A tyrosine on one helix of the target, a PadR N-terminal domain-containing transcription regulator from Pseudomonadota, offered an aromatic ring and a hydroxyl group amid a heavily charged site. Glutamates and an arginine lay along the same helical stretch, and the nearby strands carried further arginines and a lysine.

The target sequence was: MCALIRTQLMIDPALMQELRRGTLVLAVLSVLKQGEACGADVRVRLAQACLPIEEGALYPMLRRLESQSLLVSERRPEGSRLKRMYQLSEAGAAAHTAMFEQWRSFTESLVHLNGGNQ

The starting minibinder, of 67 residues, was: SLAERIFRAHARGDWREFVRLFAELERRAEEAEATGETSDSDIADLDALDDMYPEKVEYYRRLRALQ

Computed backbone of the complex, before any changes:
Amino acid sequence: MCALIRTQLMIDPALMQELRRGTLVLAVLSVLKQGEACGADVRVRLAQACLPIEEGALYPMLRRLESQSLLVSERRPEGSRLKRMYQLSEAGAAAHTAMFEQWRSFTESLVHLNGGNQ
Amino acid sequence: SLAERIFRAHARGDWREFVRLFAELERRAEEAEATGETSDSDIADLDALDDMYPEKVEYYRRLRALQ
Repeated sequence: MCALIRTQLMIDPALMQELRRGTLVLAVLSVLKQGEACGADVRVRLAQACLPIEEGALYPMLRRLESQSLLVSERRPEGSRLKRMYQLSEAGAAAHTAMFEQWRSFTESLVHLNGGNQ
Repeated sequence: SLAERIFRAHARGDWREFVRLFAELERRAEEAEATGETSDSDIADLDALDDMYPEKVEYYRRLRALQ
């Protein structure tokens, strides 16, 4: 499933990071559109979708998205510990919809530029 | 952020730095609660560490309790 990601890592990592940057935010919002999740669950779901992210990148992203009011979180008791659950805010759901539509438009444009309708 | 430094210390296997930074983060979170500050930043960092490394966080907290 993820073999294509390894092949892509043979090119300049900085170029691959540029490509990935815009998709990972949309991917995180997409996971949370399906329901609330803790950060570990988001990471697992992203890995299962072949969009793995390191914890050192994921948690700052979750914090940034929450500071932008696209996510909300609450702490829940689980035994003797508290677990932080994230969910999309109303603004986050709207942002996800707008971002996904823009991504589809970008995909169509890139297909066109690569001769997809020639 | 302090959590990003902790993640890096963990990735390097630098247990001493991990413990030092984790203790500092706990201190800052305790001070924020004591002063009545509403900042969630340090608490969210602790939650992230507990979410990703629950066994290490538990082990560290047990060691502190024995001191």

Every structure described here was modelled, and every effect on binding is a prediction drawn from those models rather than a measurement.

In the starting complex, binder helix 3 lay against that tyrosine, Y59, and directed its aspartates toward target R63, R75, R81 and R84. Helix 1 rested on the target between E55 and P60. This design served as the current lead at the outset, and each variant was built from and compared with the current lead of its time.

The D50E change was predicted to be neutral for binding and was not kept. Binder D50, in helix 3, had formed a salt bridge with target R81, whereas the longer glutamate only grazed R81 and L82. Elsewhere, binder E33 gained a salt bridge to target R75 and binder D40 lost its bridge to target R84, so gains and losses may have roughly cancelled.

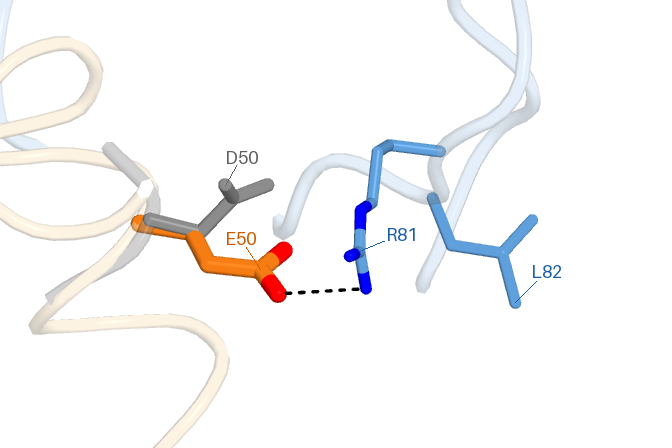
D50E beside target R81 and L82, with the old side chain in gray, the new one in orange and target residues in blue. The close-ups each come from a single predicted structure, whose polar contacts are dashed; a bond that most other predictions lack is treated as absent in the text.

The computed effect of F7Q on binding was negative, and the starting design stayed in place. The phenylalanine in binder helix 1 had rested against target E55, G56 and Y59. Losing that aromatic surface may have mattered in this background, but the variant could not be placed reliably enough to tell.

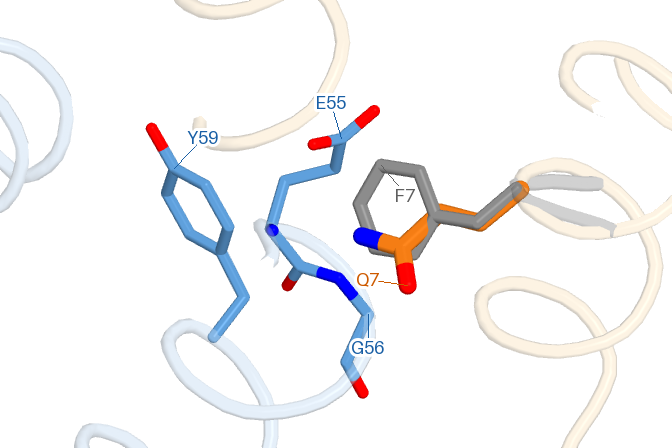
F7Q laid onto the earlier design's pose, with target E55, G56 and Y59.

When T38I was introduced into the binder, predicted binding weakened greatly, and the variant was set aside. Binder T38 sat in the loop before helix 3 and had no consistent contact with the target. The variant gave no dependable complex, and the contacts did not explain the loss.

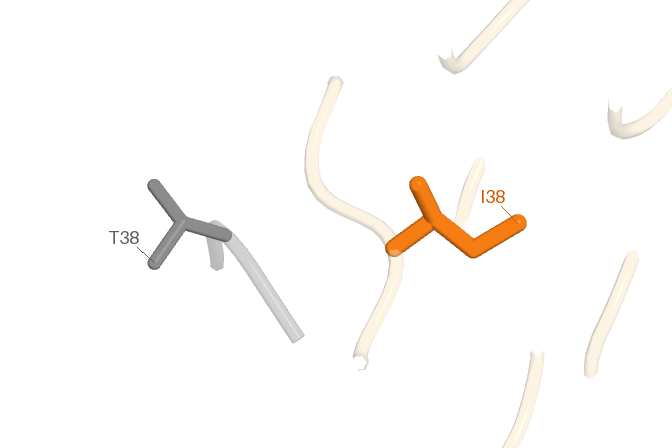
T38I laid onto the earlier design's pose, with no target residue near enough to draw.

The D47E/Y53T variant's modelled grip on the target was far looser than before, and neither change was retained. Binder D47, in helix 3, had been salt-bridged to target R75 and R84, while binder Y53, in the following loop, had touched and hydrogen-bonded to target E55. A longer acid might have misplaced its charge, and threonine might have fallen short of E55, but the uncertain model could not separate these possibilities.

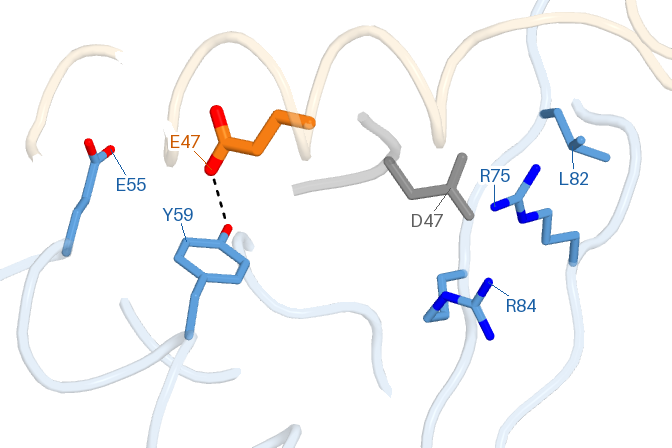
D47E, with target E55, Y59, R75, L82 and R84.

The I6A/F7Q change helped predicted binding, and this design became the current lead. Position 6 of binder helix 1 made no lasting target contact with either side chain, and Q7 kept only the contact with target E55. Binder D51 gained packing against target G39 and Y59, while binder M52 lost touch with target R43. Since F7Q alone had been unfavorable, its effect evidently depended on its neighbor, perhaps through a small adjustment in how the helices sat.

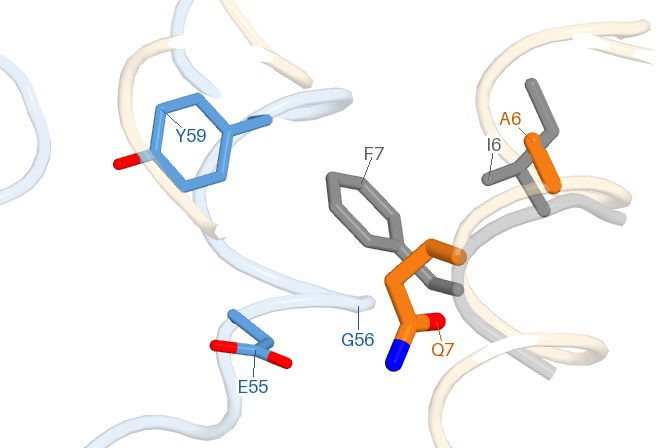
F7Q and I6A, with target E55, G56 and Y59.

The predicted effect of A44D/M52Y was strongly negative, and the pair was dropped. In binder helix 3, A44 had lightly brushed target R63 and R84, and M52 had lain against target E55 and Y59. Aspartate might seem suited to nearby arginines, but both changes added bulk to the binding face. Crowding was plausible, though no reliable structure emerged to confirm it.

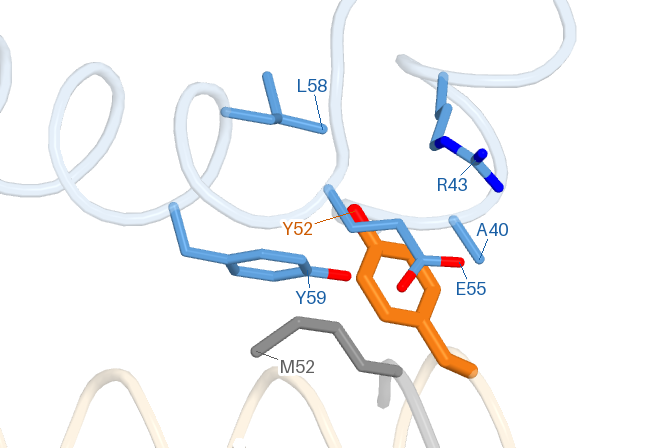
M52Y, with target A40, R43, E55, L58 and Y59.

With D45V/D51W introduced, binding was expected to weaken sharply, so the current lead stood. Binder D45 had paired with target R63. Binder D51, also in helix 3, had hydrogen-bonded to the target's A40 backbone and to Y59, and formed a salt bridge with K83. The variant's position was unresolved, but neither valine nor tryptophan could reproduce a carboxylate's interactions, which probably accounted for the loss.

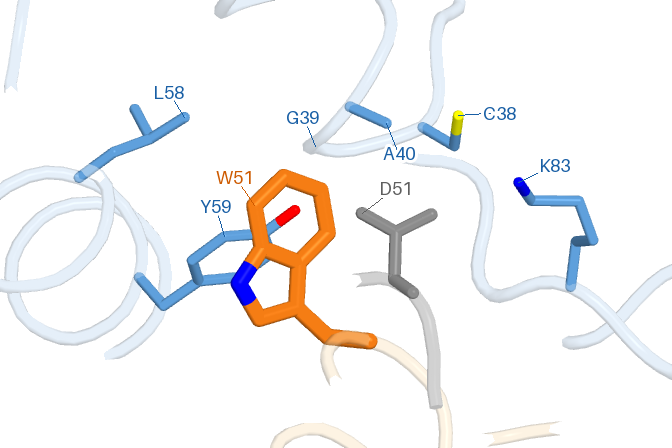
D51W laid onto the earlier design's pose, with target C38, G39, A40, L58, Y59 and K83.

The E4Y/Y53H/E58D variant was predicted to hold the target more loosely and was not pursued. Binder E4, in helix 1, had leaned on target P60, binder Y53 had bonded to target E55, and binder E58, in helix 4, had just reached target R81. Shorter side chains at 53 and 58 may have lost their partners, although without a trustworthy pose no single change could be blamed.

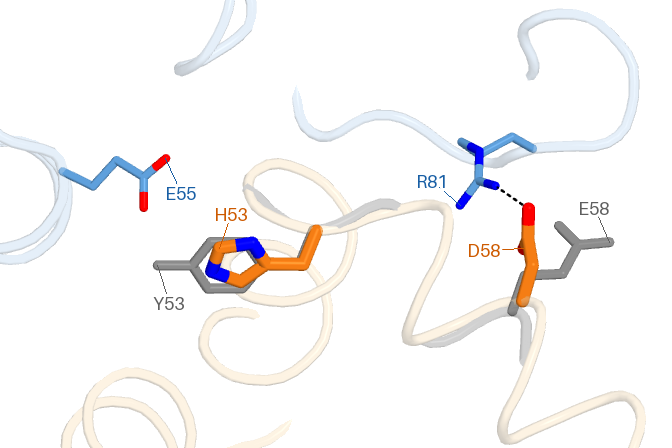
Y53H and E58D, with target E55 and R81.

The D51V/M52K change badly hurt computed binding and was discarded. Valine could not make the hydrogen bonds of binder D51 to target A40 and Y59, and lysine put a charge where binder M52 had met target E55 and Y59. No bound arrangement was well supported, but making helix 3 less acidic probably suited this arginine-rich surface poorly.

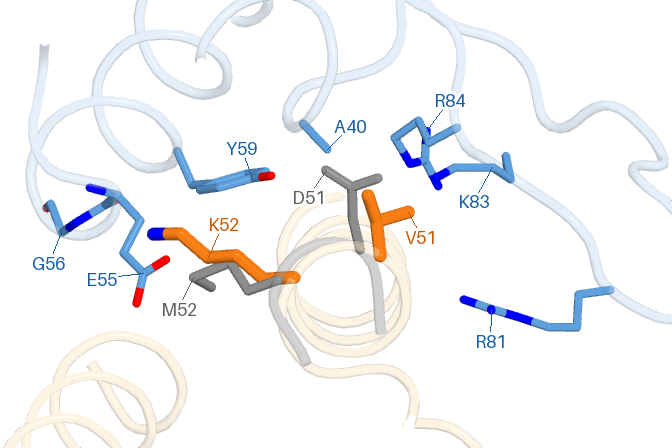
D51V and M52K laid onto the earlier design's pose, with target A40, E55, G56, Y59, R81, K83 and R84.

The modelled effect of E4D/D47P/D50S on binding was severely negative, leaving the current lead unchanged. The design shortened the binder residue touching target P60 and removed the acids paired with target R75, R84 and R81. Proline, which lacks a backbone amide hydrogen, may also have distorted helix 3. These remained inferences, since the complex could not be modelled with confidence.

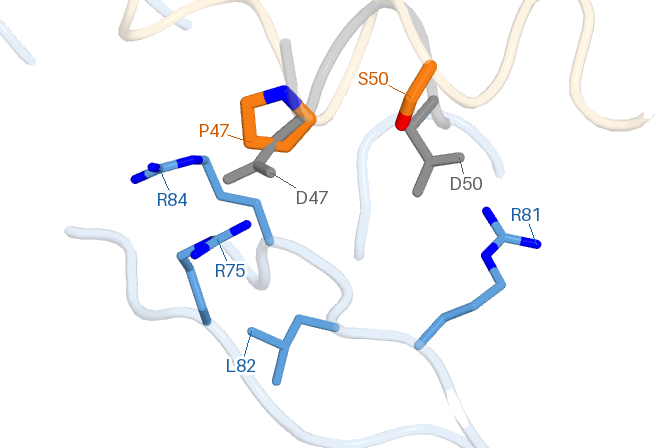
D47P and D50S laid onto the earlier design's pose, with target R75, R81, L82 and R84.

When Y53N/E58S was introduced, predicted binding fell steeply, and the variant was rejected. Its placement was uncertain, but asparagine offered less reach and surface than binder Y53 had presented to target E55, and serine removed a negative charge near target R81. Every design replacing Y53 had fared worse, suggesting that the tyrosine mattered, although it was never changed alone.

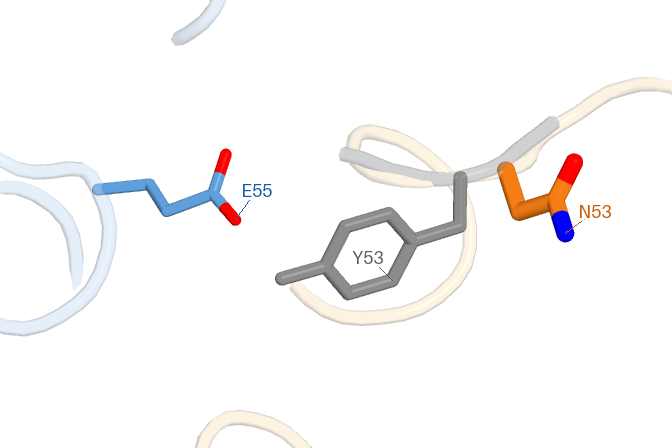
Y53N laid onto the earlier design's pose, with target E55.

The T38I/A48M/D50E variant's predicted grip was tighter than before, and it became the current lead. The binder shifted on the target, and its loop residue I38 now packed against target E66 and S67, with a backbone hydrogen bond to R63. Binder M48 reached both E55 and Y59 of the target, where alanine had met only Y59, and binder E50 paired with target R75 in place of R81.

The shift extended to unchanged residues. Binder E33 took over the salt bridge to target R84 from binder D40, and binder I43 moved from target R75 to R63. Binder A44 settled against target Y59, while binder D45 lost its bridge to target R63. Added nonpolar packing may have favored this arrangement, but the credit belonged to the combination: in the starting background, T38I alone had been very unfavorable and D50E neutral.

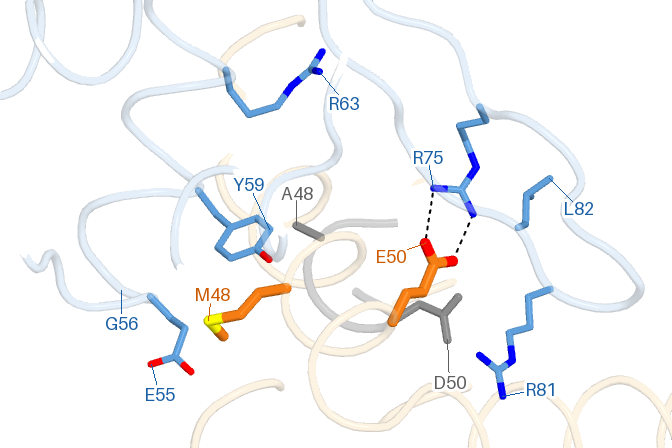
A48M and D50E, with target E55, G56, Y59, R63, R75, R81 and L82.

The A6I change was computed to be neutral for binding, and alanine was retained. Neither residue at this helix 1 position engaged the target steadily. Whatever alanine had contributed when it arrived with Q7 was apparently no longer needed in this background.

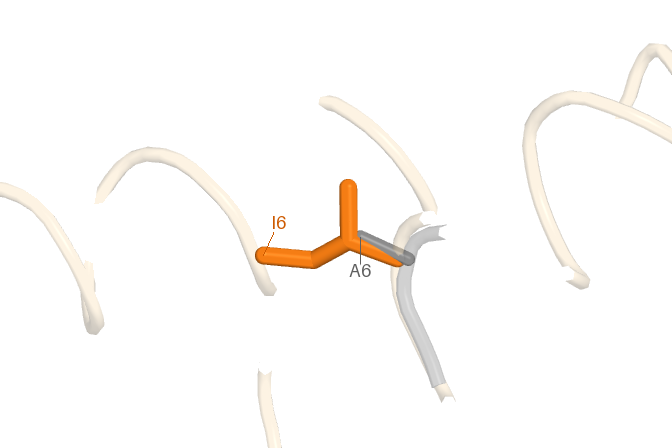
A6I, with no target residue near enough to draw.

The predicted effect of A6I/I38P was also neutral, and the current lead remained. Binder position 6 again lacked a steady partner. Proline in the binder loop preserved the backbone hydrogen bond to target R63 and the packing against S67, though not against E66, suggesting that the E66 contact was dispensable.

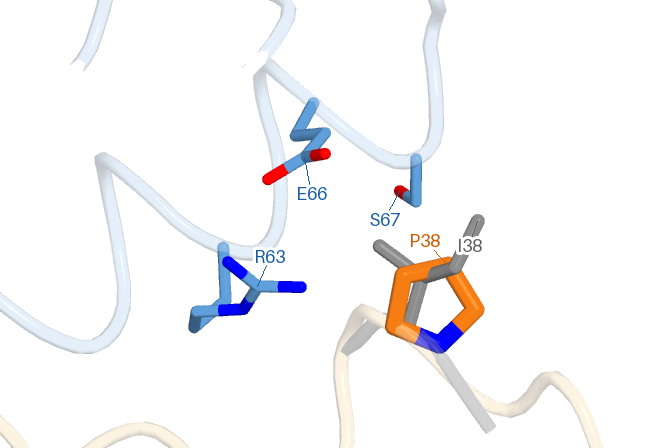
I38P, with target R63, E66 and S67.

Once E33K/I38V/M52F was introduced, binding was predicted to be far weaker, and none of these changes was carried forward. Lysine reversed the charge of binder E33, in helix 2, which had paired with target R84. Valine trimmed the loop's contact surface at target E66 and S67, and phenylalanine put a rigid ring where binder M52 had skimmed target E55. Repulsion and crowding were both plausible, but no firm pose was available to distinguish them.

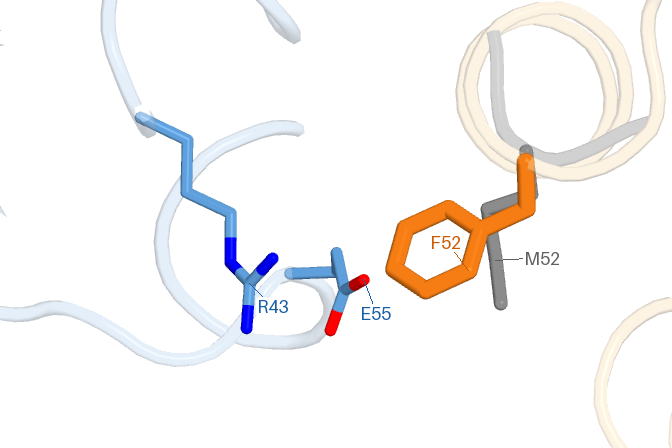
M52F laid onto the earlier design's pose, with target R43 and E55.

The M48Y variant's computed hold on the target was looser, so methionine stayed. Tyrosine at this helix 3 position touched the same target residues, E55 and Y59, and the contacts alone did not explain the difference. A flexible chain may have fitted that surface better than a flat ring.

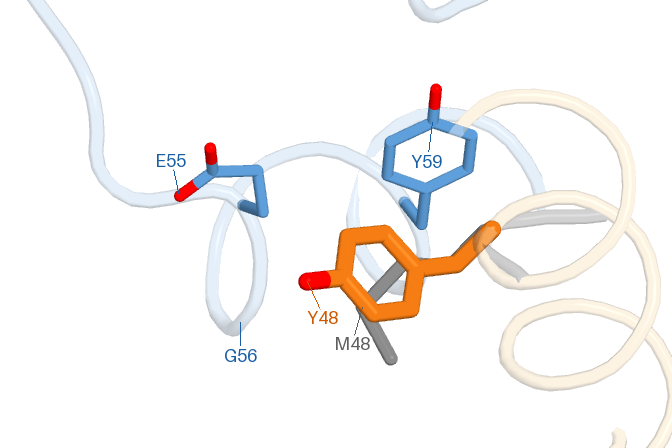
M48Y, with target E55, G56 and Y59.

The M52Y change greatly hurt predicted binding and was not adopted. Binder M52, at the end of helix 3, had made only glancing contact with target E55, yet replacing it left no convincing complex. The position may have had little room for a ring, consistent with the earlier combinations containing tyrosine or phenylalanine there. A light contact thus did not mean that a residue was free to vary.

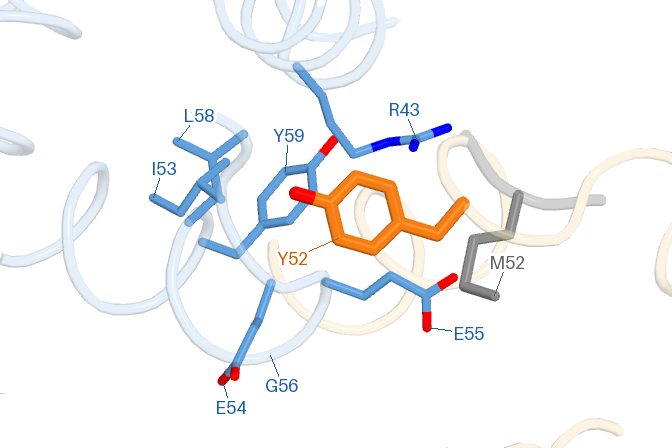
M52Y, with target R43, I53, E54, E55, G56, L58 and Y59.

The effect of D40S on predicted binding was positive, and this design became the current lead. Both side chains, in the binder loop before helix 3, only brushed target R63, so the contacts offered no explanation. The aspartate had already lost its salt bridge to target R84, and a small neutral residue may have suited this acidic stretch of the binder better.

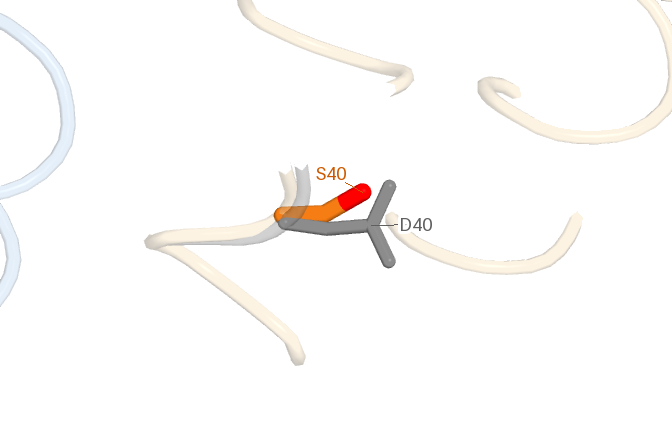
D40S, with no target residue near enough to draw.

When M48I was introduced, modelled binding weakened greatly, and methionine was again retained. Isoleucine still lay against target E55 and Y59, so no lost partner accounted for the result. Together with M48Y, it suggested that shape mattered beyond hydrophobicity, with a long, unbranched side chain fitting better than a ring or one branched next to the backbone.

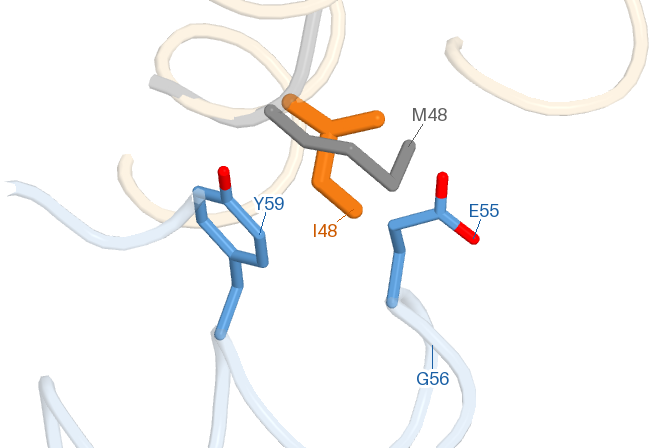
M48I, with target E55, G56 and Y59.

The best design overall carried I6A/F7Q/T38I/D40S/A48M/D50E and was predicted to bind far better than the start, with a confidently modelled interface.

Its sequence was: SLAERAQRAHARGDWREFVRLFAELERRAEEAEATGEISSSDIADLDMLEDMYPEKVEYYRRLRALQ

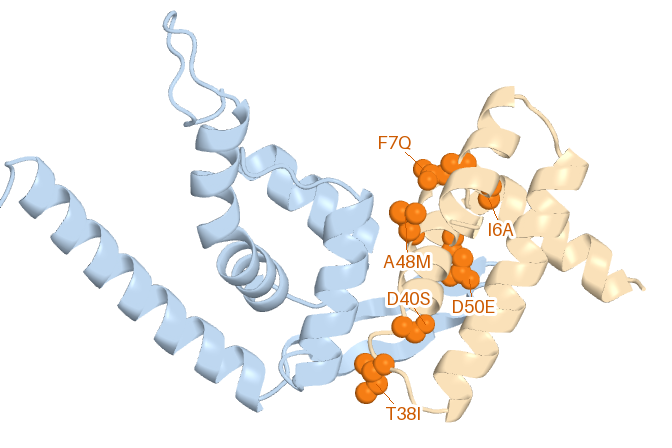
The whole final complex, with the target in pale blue, the binder in pale orange and the side chains that differ from the start as orange spheres.

Taken together, the predictions favored a binder helix that covered target Y59 and presented acids to the surrounding arginines. Binder D47 paired with target R75 and R84, supported by binder E50 and E33, while binder D51 hydrogen-bonded to target Y59 and the A40 backbone. Packing around target E55, Y59 and P60 came from a small alanine at binder position 44 and flexible methionines at 48 and 52. At the edges, binder E58 paired with target R81, and the loop near target R63 accepted isoleucine or proline at binder position 38 in the shifted pose and favored serine over aspartate at 40.

The clearest things to avoid, from single changes, were tyrosine or isoleucine at binder position 48 and tyrosine at 52. Combined changes also argued, less directly, against replacing binder D47, D51 or Y53, or putting lysine at 33 or 52. The predictions favored glutamine at binder position 7 and isoleucine at 38 only when they arrived with other changes, so neither could be recommended apart from its context.